A two-helix minibinder for ribonuclease VapC

A tryptophan stands out on the largely helical surface of ribonuclease VapC that is the target here, among tyrosines, aliphatic side chains and scattered charges. The binder is a 63-residue pair of helices. All structures and binding outcomes below are computed predictions, not experimental measurements.

Target sequence: MRILPDVNALAIQLVDDHPGHPYVAEHLVPALRGEDTLLLFGYLPLRVQWVLEDIGFDTIDARRAVQSLLDYPSEAIDVDDAVIRNAYEISAAKNHDVYDCFYVALARDADADVLLTTDRDFDALCTDESVGYTNPVPEDVLEEFHAYSA

Starting binder: SEEIEFLEEELARILLEEIRIQKEAVRSDDEEEYRRLEARLKRYMRMVERYDRAWREAVREEQ

Co-folded model of the target and the binder:
């Protein structure tokens, strides 16, 4: 399986006591072991750092966590102008924020099997796509996310 | 239209440079270098926001 996680899925993976961690880890750990393929977009790691800082990590700890993630086997996705243009075309066609549409364009280009996310907007965005939307976290646990702080 | 195509070309150029800077910043071992890269990155992000807003207006006007 070729797994493309979004920023929030990666951040949750890096926070052991996050209420969503067990659910996300079930899907990401096989990729971190190299049993599945982890797809990493170069945009993700620093954005993950900023999410960690926003929930209360100091910068040093957030950077260390993200850097440790980069030590795992992964396939880096190179982005060209065609991928970016596709994201804007999807955004115009679906009248949706371009950053979410960016993940759909990446999933197409990288032949991702799974888009692992906690954002339900991707269910609709992936309807016509070969990539499968996967939100592993139960609804009641998702409600705890909005209250979580490190 | 020519305006939409121009804006998409500029967005692609700016976003690709933003991505390159992000990759360099995340791997930096030097705090001063990281701060310079982060500051530069934030300037590129503001350019993306400006061009994205212009793109959205242009697309809306064609509808």
């Amino acid at each position: 399986m070729r797994i493309l996680p979004d920023v929030n899925a990666l951040a949750i993976q890096l926070v052991d006591d996050h209420p969503g961690h067990p659910y996300v880890a079930e899907h990401l750990v096989p990729a971190l072991r190299g049993e599945d393929t982890l797809l990493l977009f170069g945009y993700l790691p620093l954005r993950v750092q900023w999410v960690l800082e926003d929930i209360g990590f100091d910068t040093i700890d957030a950077r260390r966590a993200v850097q440790s993630l980069l030590d795992y086997p992964s396939e880096a996705i190179d982005v060209d102008d065609a991928v970016i243009r596709n994201a804007y075309e999807i955004s115009a066609a679906k009248n949706h924020d371009v950053y979410d549409c960016f993940y759909v364009a990446l999933a197409r280009d990288a032949d991702a099997d799974v888009l692992l996310t906690t954002d339900r907007d991707f269910d609709a965005l992936c309807t016509d796509e070969s990539v499968g939307y996967t939100n592993p976290v139960p609804e009641d646990v998702l409600e705890e996310f909005h209250a979580y702080s490190a | 239209s020519e305006e939409i195509e121009f804006l998409e070309e500029e967005l692609a150029r700016i976003l690709l440079e933003e991505i390159r800077i992000q990759k360099e910043a995340v791997r930096s071992d030097d705090e001063e270098e990281y701060r310079r890269l982060e500051a530069r990155l934030k300037r590129y992000m503001r350019m993306v926001e400006r061009y994205d807003r212009a793109w959205r207006e242009a697309v809306r006007e064609e509808q």

In the starting model, binder helix 1 runs from target Tyr88 and Ile84 toward Pro45 and Arg63. Helix 2 returns past target Trp50 to Tyr88 and Ala92. Each mutant is made from, and compared with, the best design so far, called the parent.

Lys23Glu is favored by the calculation and becomes the parent. Late in helix 1, the lysine rests against target Gly42 and forms a salt bridge with Asp78. Glutamate keeps only the Gly42 contact, while binder Ile19 shifts from target Phe41 to Gly42 and binder Glu8 meets target Tyr88. The contacts at position 23 do not explain why giving up a salt bridge helps.

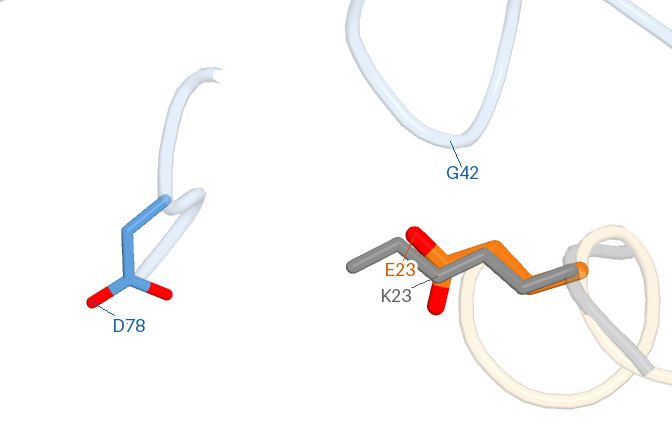
Lys23Glu, with the old side chain in gray, the new one in orange, and target Gly42 and Asp78 in blue. These views use one predicted model apiece and draw its polar contacts as dashes; a bond that most other predictions lack is treated as absent in the text.

Glu38Ala/Val59Ala is strongly disfavored. In the parent, these helix 2 residues only graze target Trp50 and Ala92, respectively. The mutant cannot be placed reliably on the target, so there are no new contacts to inspect, and two such light touches do not account for so large a drop.

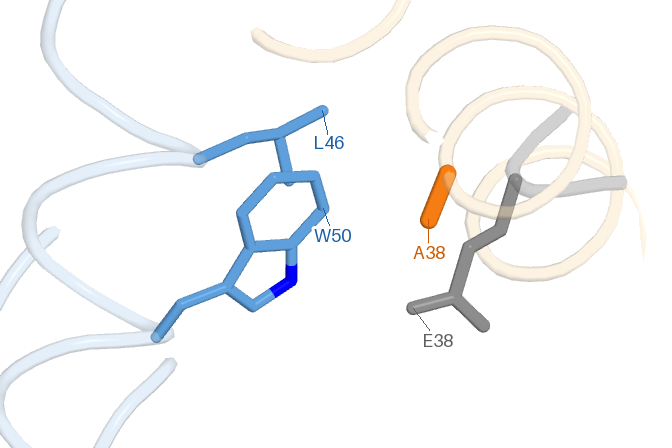
Glu38Ala beside target Leu46 and Trp50.

Leu11Trp/Val26Met is also strongly disfavored by the calculation. Both helix 1 positions reach further: Trp11 adds target Ile84 and Val98 to Tyr88, and Met26 adds target Leu46, Val66 and a backbone hydrogen bond with Arg63. However, binder Leu16 leaves target Asp80 and Asp81, and binder Asp52 loses its hydrogen bond to target Tyr88. The extra bulk may unseat other parts of the binder, though neither swap can be singled out.

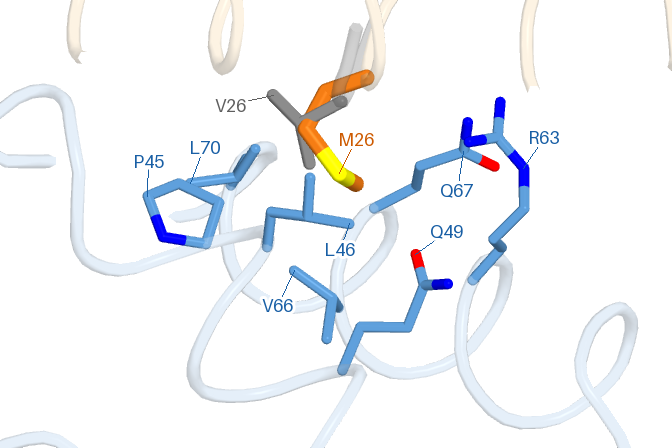
Val26Met among target Pro45, Leu46, Arg63, Val66 and Gln67.

Trp55His is disfavored. Near the end of helix 2, the tryptophan covers target Tyr88, Ser91 and Ala92, whereas histidine reaches only Tyr88. The hydrogen bond from binder Asp52 to that tyrosine also goes. The smaller, more polar ring probably covers too little of this patch.

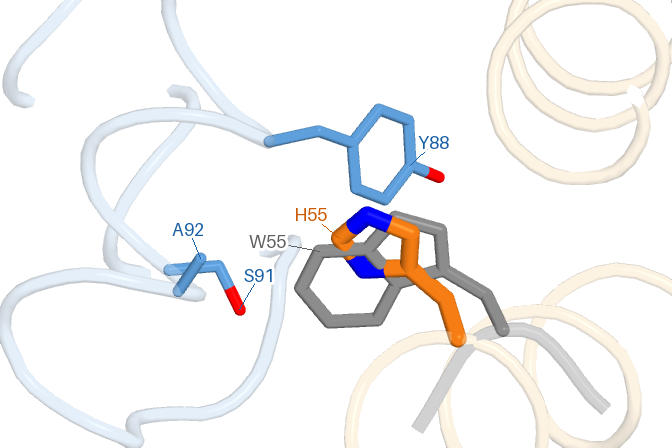
Trp55His against target Tyr88, Ser91 and Ala92.

Ala12Val/Val26Trp is favored, and both swaps are carried forward. Val12 adds target Arg85 to the alanine's contacts with Asp81 and Ile84. At the end of helix 1, where valine lay against target Pro45, Trp26 also spreads over Leu46, Val66, Gln67 and Leu70 and keeps the backbone hydrogen bond to Gln67. A broad ring plausibly suits this mostly nonpolar patch, but the gain belongs to the pair.

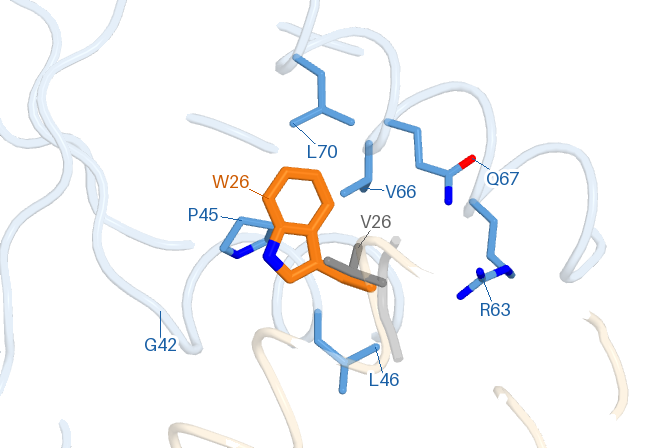
Val26Trp with target Pro45, Leu46, Val66, Gln67 and Leu70.

Gln22Met leaves the calculation indifferent, and the parent stays. Methionine keeps this helix 1 position against target Tyr43 and Leu46 and adds Trp50, while binder Glu18 loses its salt bridge to target Arg47. The gain and loss may cancel.

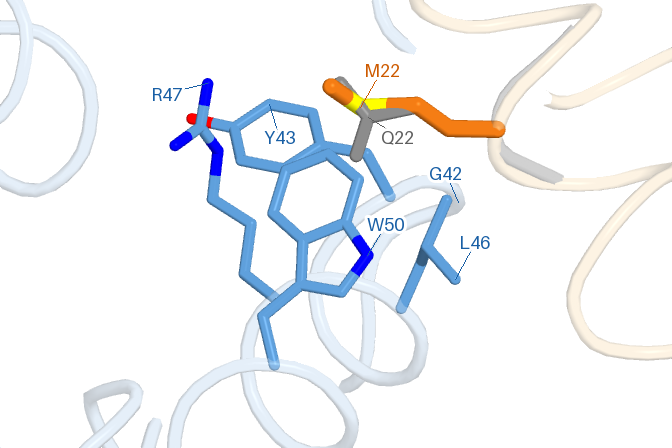
Gln22Met near target Tyr43, Leu46, Arg47 and Trp50.

Ile14Leu is likewise neutral and is not kept. Neither side chain makes lasting contact with the target from this spot on helix 1, which fits the lack of effect.

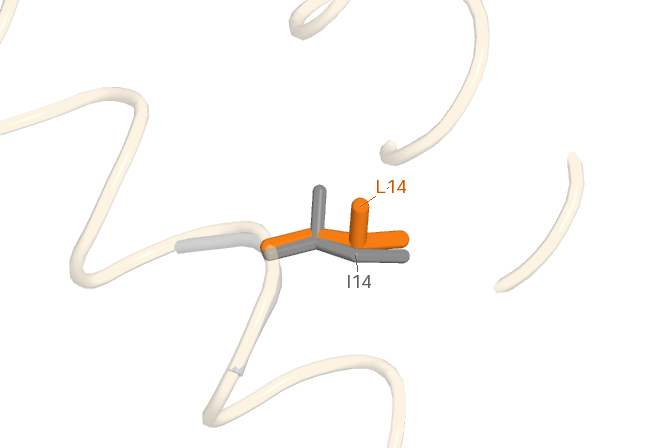
Ile14Leu, with no target residue near enough to be drawn.

Glu8Gln/Tyr34Trp is disfavored by the calculation. Early in helix 1, Glu8 forms a salt bridge with target Arg85; uncharged glutamine merely brushes Arg85 and Tyr88, and binder Glu9 takes over the bridge. On helix 2, Tyr34 hydrogen-bonds to target Gln49 and leans on Arg63, while tryptophan drops that bond and lies against target Thr59, Ile60 and Arg63. Both lost polar contacts are replaced, since binder Glu38 picks up Gln49, so the cause is unclear.

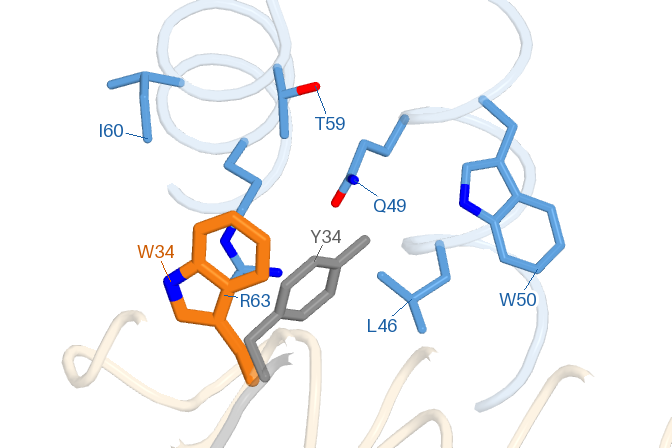
Tyr34Trp beside target Gln49, Thr59, Ile60 and Arg63.

Leu11Phe/Trp55Val is disfavored too. Phe11 extends from target Tyr88 to Ile84 and Val98, but Val55 holds only Tyr88 and lets go of Ala92. This echoes the histidine result at position 55, although an aromatic residue at 11 may carry its own cost.

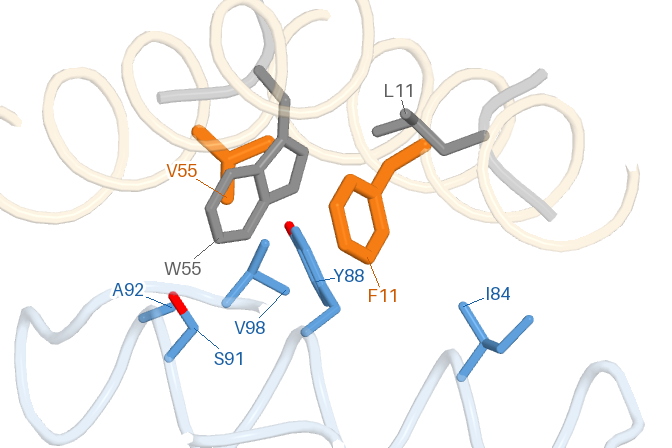
Leu11Phe/Trp55Val around target Ile84, Tyr88, Ala92 and Val98.

Glu8Leu/Leu16Arg, which the calculation favors, becomes the parent. Leu8 trades the salt bridge to target Arg85 for nonpolar contact with Arg85 and Tyr88. Further along helix 1, Leu16 lay against target Asp80 and Ile84, and arginine instead forms a salt bridge with Asp81. Binder Glu18 also gains a hydrogen bond to target Tyr99. A leucine beside an aromatic ring and a positive charge beside two aspartates both make chemical sense, but their contributions are not separated.

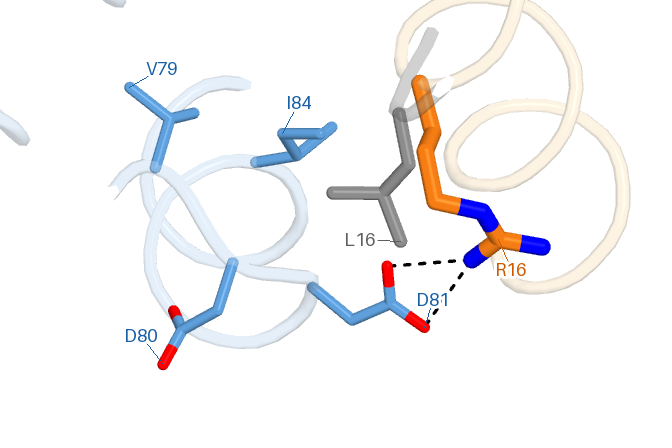
Leu16Arg near target Val79, Asp80, Asp81 and Ile84.

Leu15Val/Trp55Tyr comes out disfavored. In the middle of helix 1, Val15 retains target Ile84 and Tyr88 and adds Phe102, which binder Ile19 releases. Tyr55 still covers target Tyr88 and Ala92 but lacks the tryptophan's hydrogen bond to the Tyr88 backbone. The indole may therefore matter for its NH as well as its size, though the shorter side chain at 15 could share the blame.

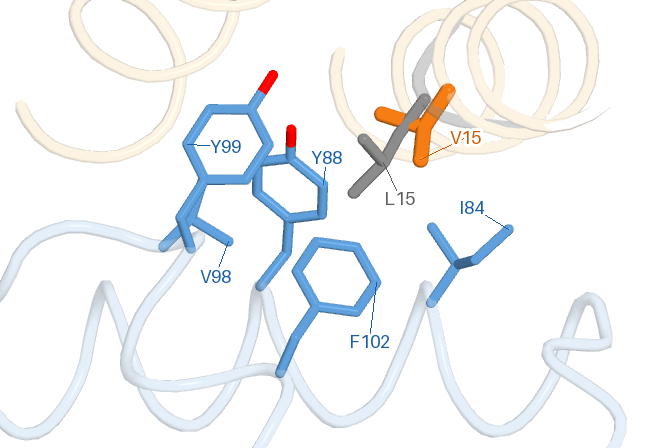
Leu15Val among target Ile84, Tyr88 and Phe102.

Tyr34Val is neither favored nor disfavored, so tyrosine stays. Valine gives up both the contact with target Leu46 and the hydrogen bond to Gln49, which suggests that they are dispensable. An unfavorable approach between binder Glu38 and target Glu53 also disappears and may offset the loss.

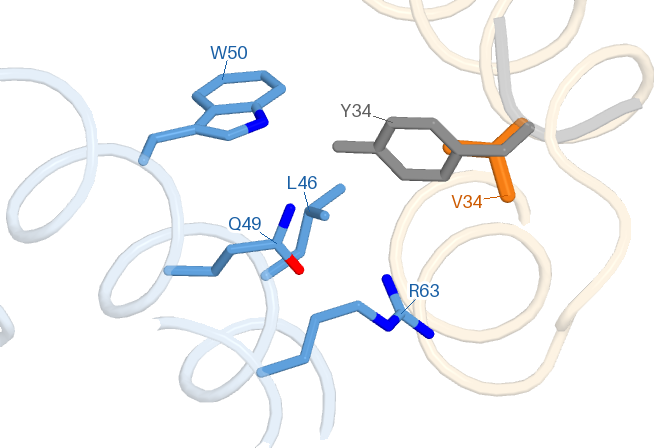
Tyr34Val near target Leu46, Gln49, Trp50 and Arg63.

Ala25Met/Arg56Tyr comes out about level with the parent and is not kept. Late in helix 1, Met25 settles on target Leu46, which alanine only skims. On helix 2, Arg56 hydrogen-bonds to target Ser91, Asn95 and the His96 backbone; tyrosine keeps the Ser91 bond and touches Tyr88. New nonpolar contact may balance the lost bonds, or those bonds may be worth little.

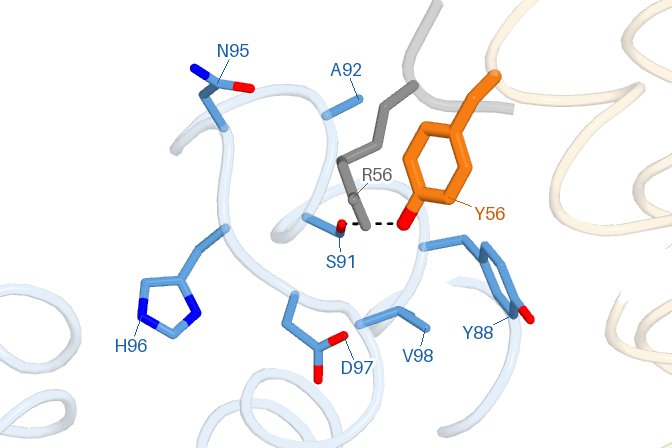
Arg56Tyr with target Tyr88, Ser91, Asn95 and His96.

Gln22Met/Trp55Tyr is disfavored by the calculation. Met22 gains target Trp50 but loses the glutamine's hydrogen bond to Arg47, and binder Glu18 parts from target Arg47 and Tyr99. Tyr55 loses target Ala92 and the bond to the Tyr88 backbone. Since Gln22Met alone is neutral in an earlier parent, the swap at 55 is the likelier cause.

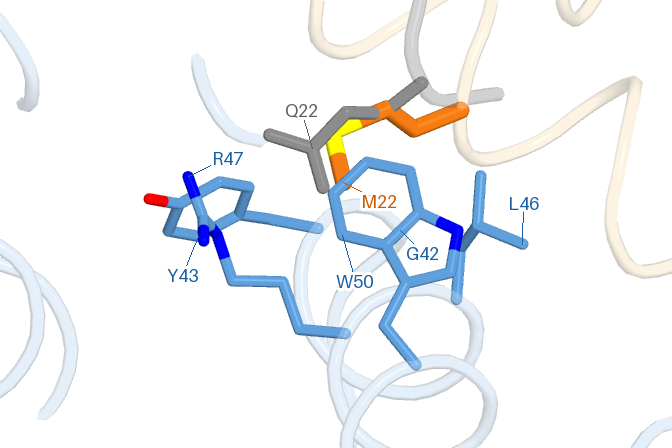
Gln22Met among target Tyr43, Leu46, Arg47 and Trp50.

Glu38Arg/Asp52His is strongly disfavored. Arg38 stays on target Trp50, without the glutamate's hydrogen bond, and turns the repulsion with Glu53 into a salt bridge. Further along helix 2, Asp52 sits against target Asp97 and Val98 and hydrogen-bonds to Ser91 and the Val98 backbone. Histidine touches target Tyr88 and Val98 but makes neither bond, and binder Trp55 and Arg56 lose their bonds to target Tyr88 and Ser91, respectively. Disruption of this network is a plausible cause, but position 38 is changed in another strongly disfavored pair and cannot be cleared.

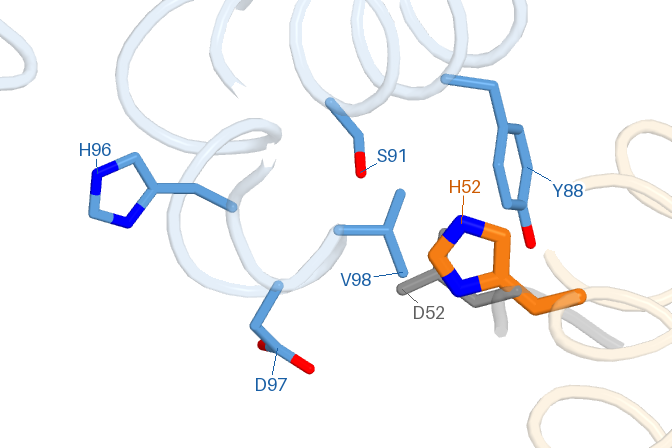
Asp52His beside target Tyr88, Ser91, Asp97 and Val98.

Ala25Met alone makes no appreciable difference to the calculation and is not kept. Methionine again rests on target Leu46, while binder Glu38 loses both its contact with target Trp50 and its closeness to Glu53. This result implies that Arg56Tyr is also roughly neutral in the earlier pair.

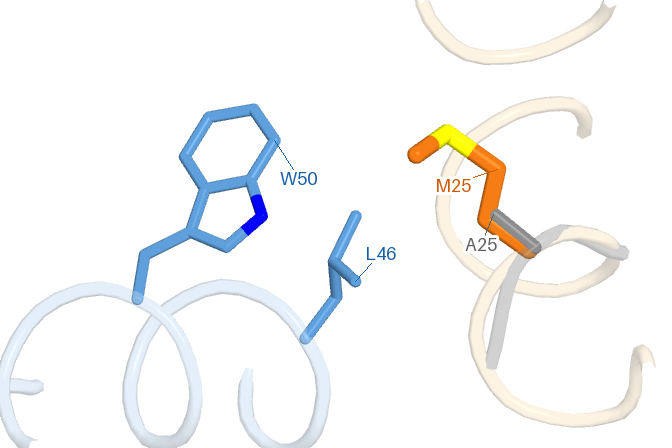
Ala25Met near target Leu46 and Trp50.

The best design overall is Glu8Leu/Ala12Val/Leu16Arg/Lys23Glu/Val26Trp. The calculation strongly favors it over the starting binder and predicts its interface with confidence.

Final binder: SEEIEFLLEELVRILREEIRIQEEAWRSDDEEEYRRLEARLKRYMRMVERYDRAWREAVREEQ

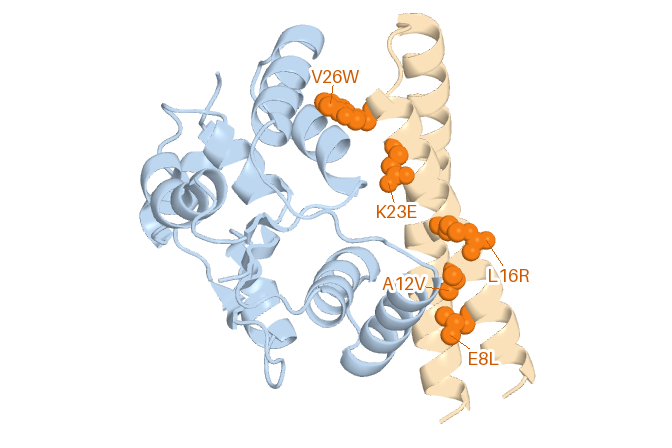
The final complex, with the target in pale blue, the binder in pale orange and the side chains that differ from the start as orange spheres.

On binder helix 1, the predictions favor aliphatic side chains at 8, 11, 12, 15 and 19, lining the target surface of Ile84, Arg85, Tyr88 and Phe102, and a tryptophan at 26 over target Pro45, Val66 and Leu70. They also favor arginine at 16 opposite target Asp81, and glutamate over lysine at 23. Of the retained swaps, only Lys23Glu is tested alone. Binder Glu18 and Gln22 supply polar partners for target Arg47, although methionine is tolerated at 22 in an earlier parent.

On helix 2, the favored design surrounds target Trp50 with binder Glu38, Leu41, Lys42 and Met45. It places a small hydrogen-bond acceptor, Asp52, by target Ser91 and Val98, and lays Trp55 across target Tyr88 and Ala92. Replacing that tryptophan is the clearest thing to avoid, since every mutant lacking it is disfavored. On the weaker evidence of paired swaps, the predictions also discourage aromatics at 11, a shorter residue at 15, tryptophan at 34 and the swaps tried at 38, 52 and 59. Binder positions 14, 25 and 56 appear tolerant, and extra contact alone is no guarantee of better predicted binding.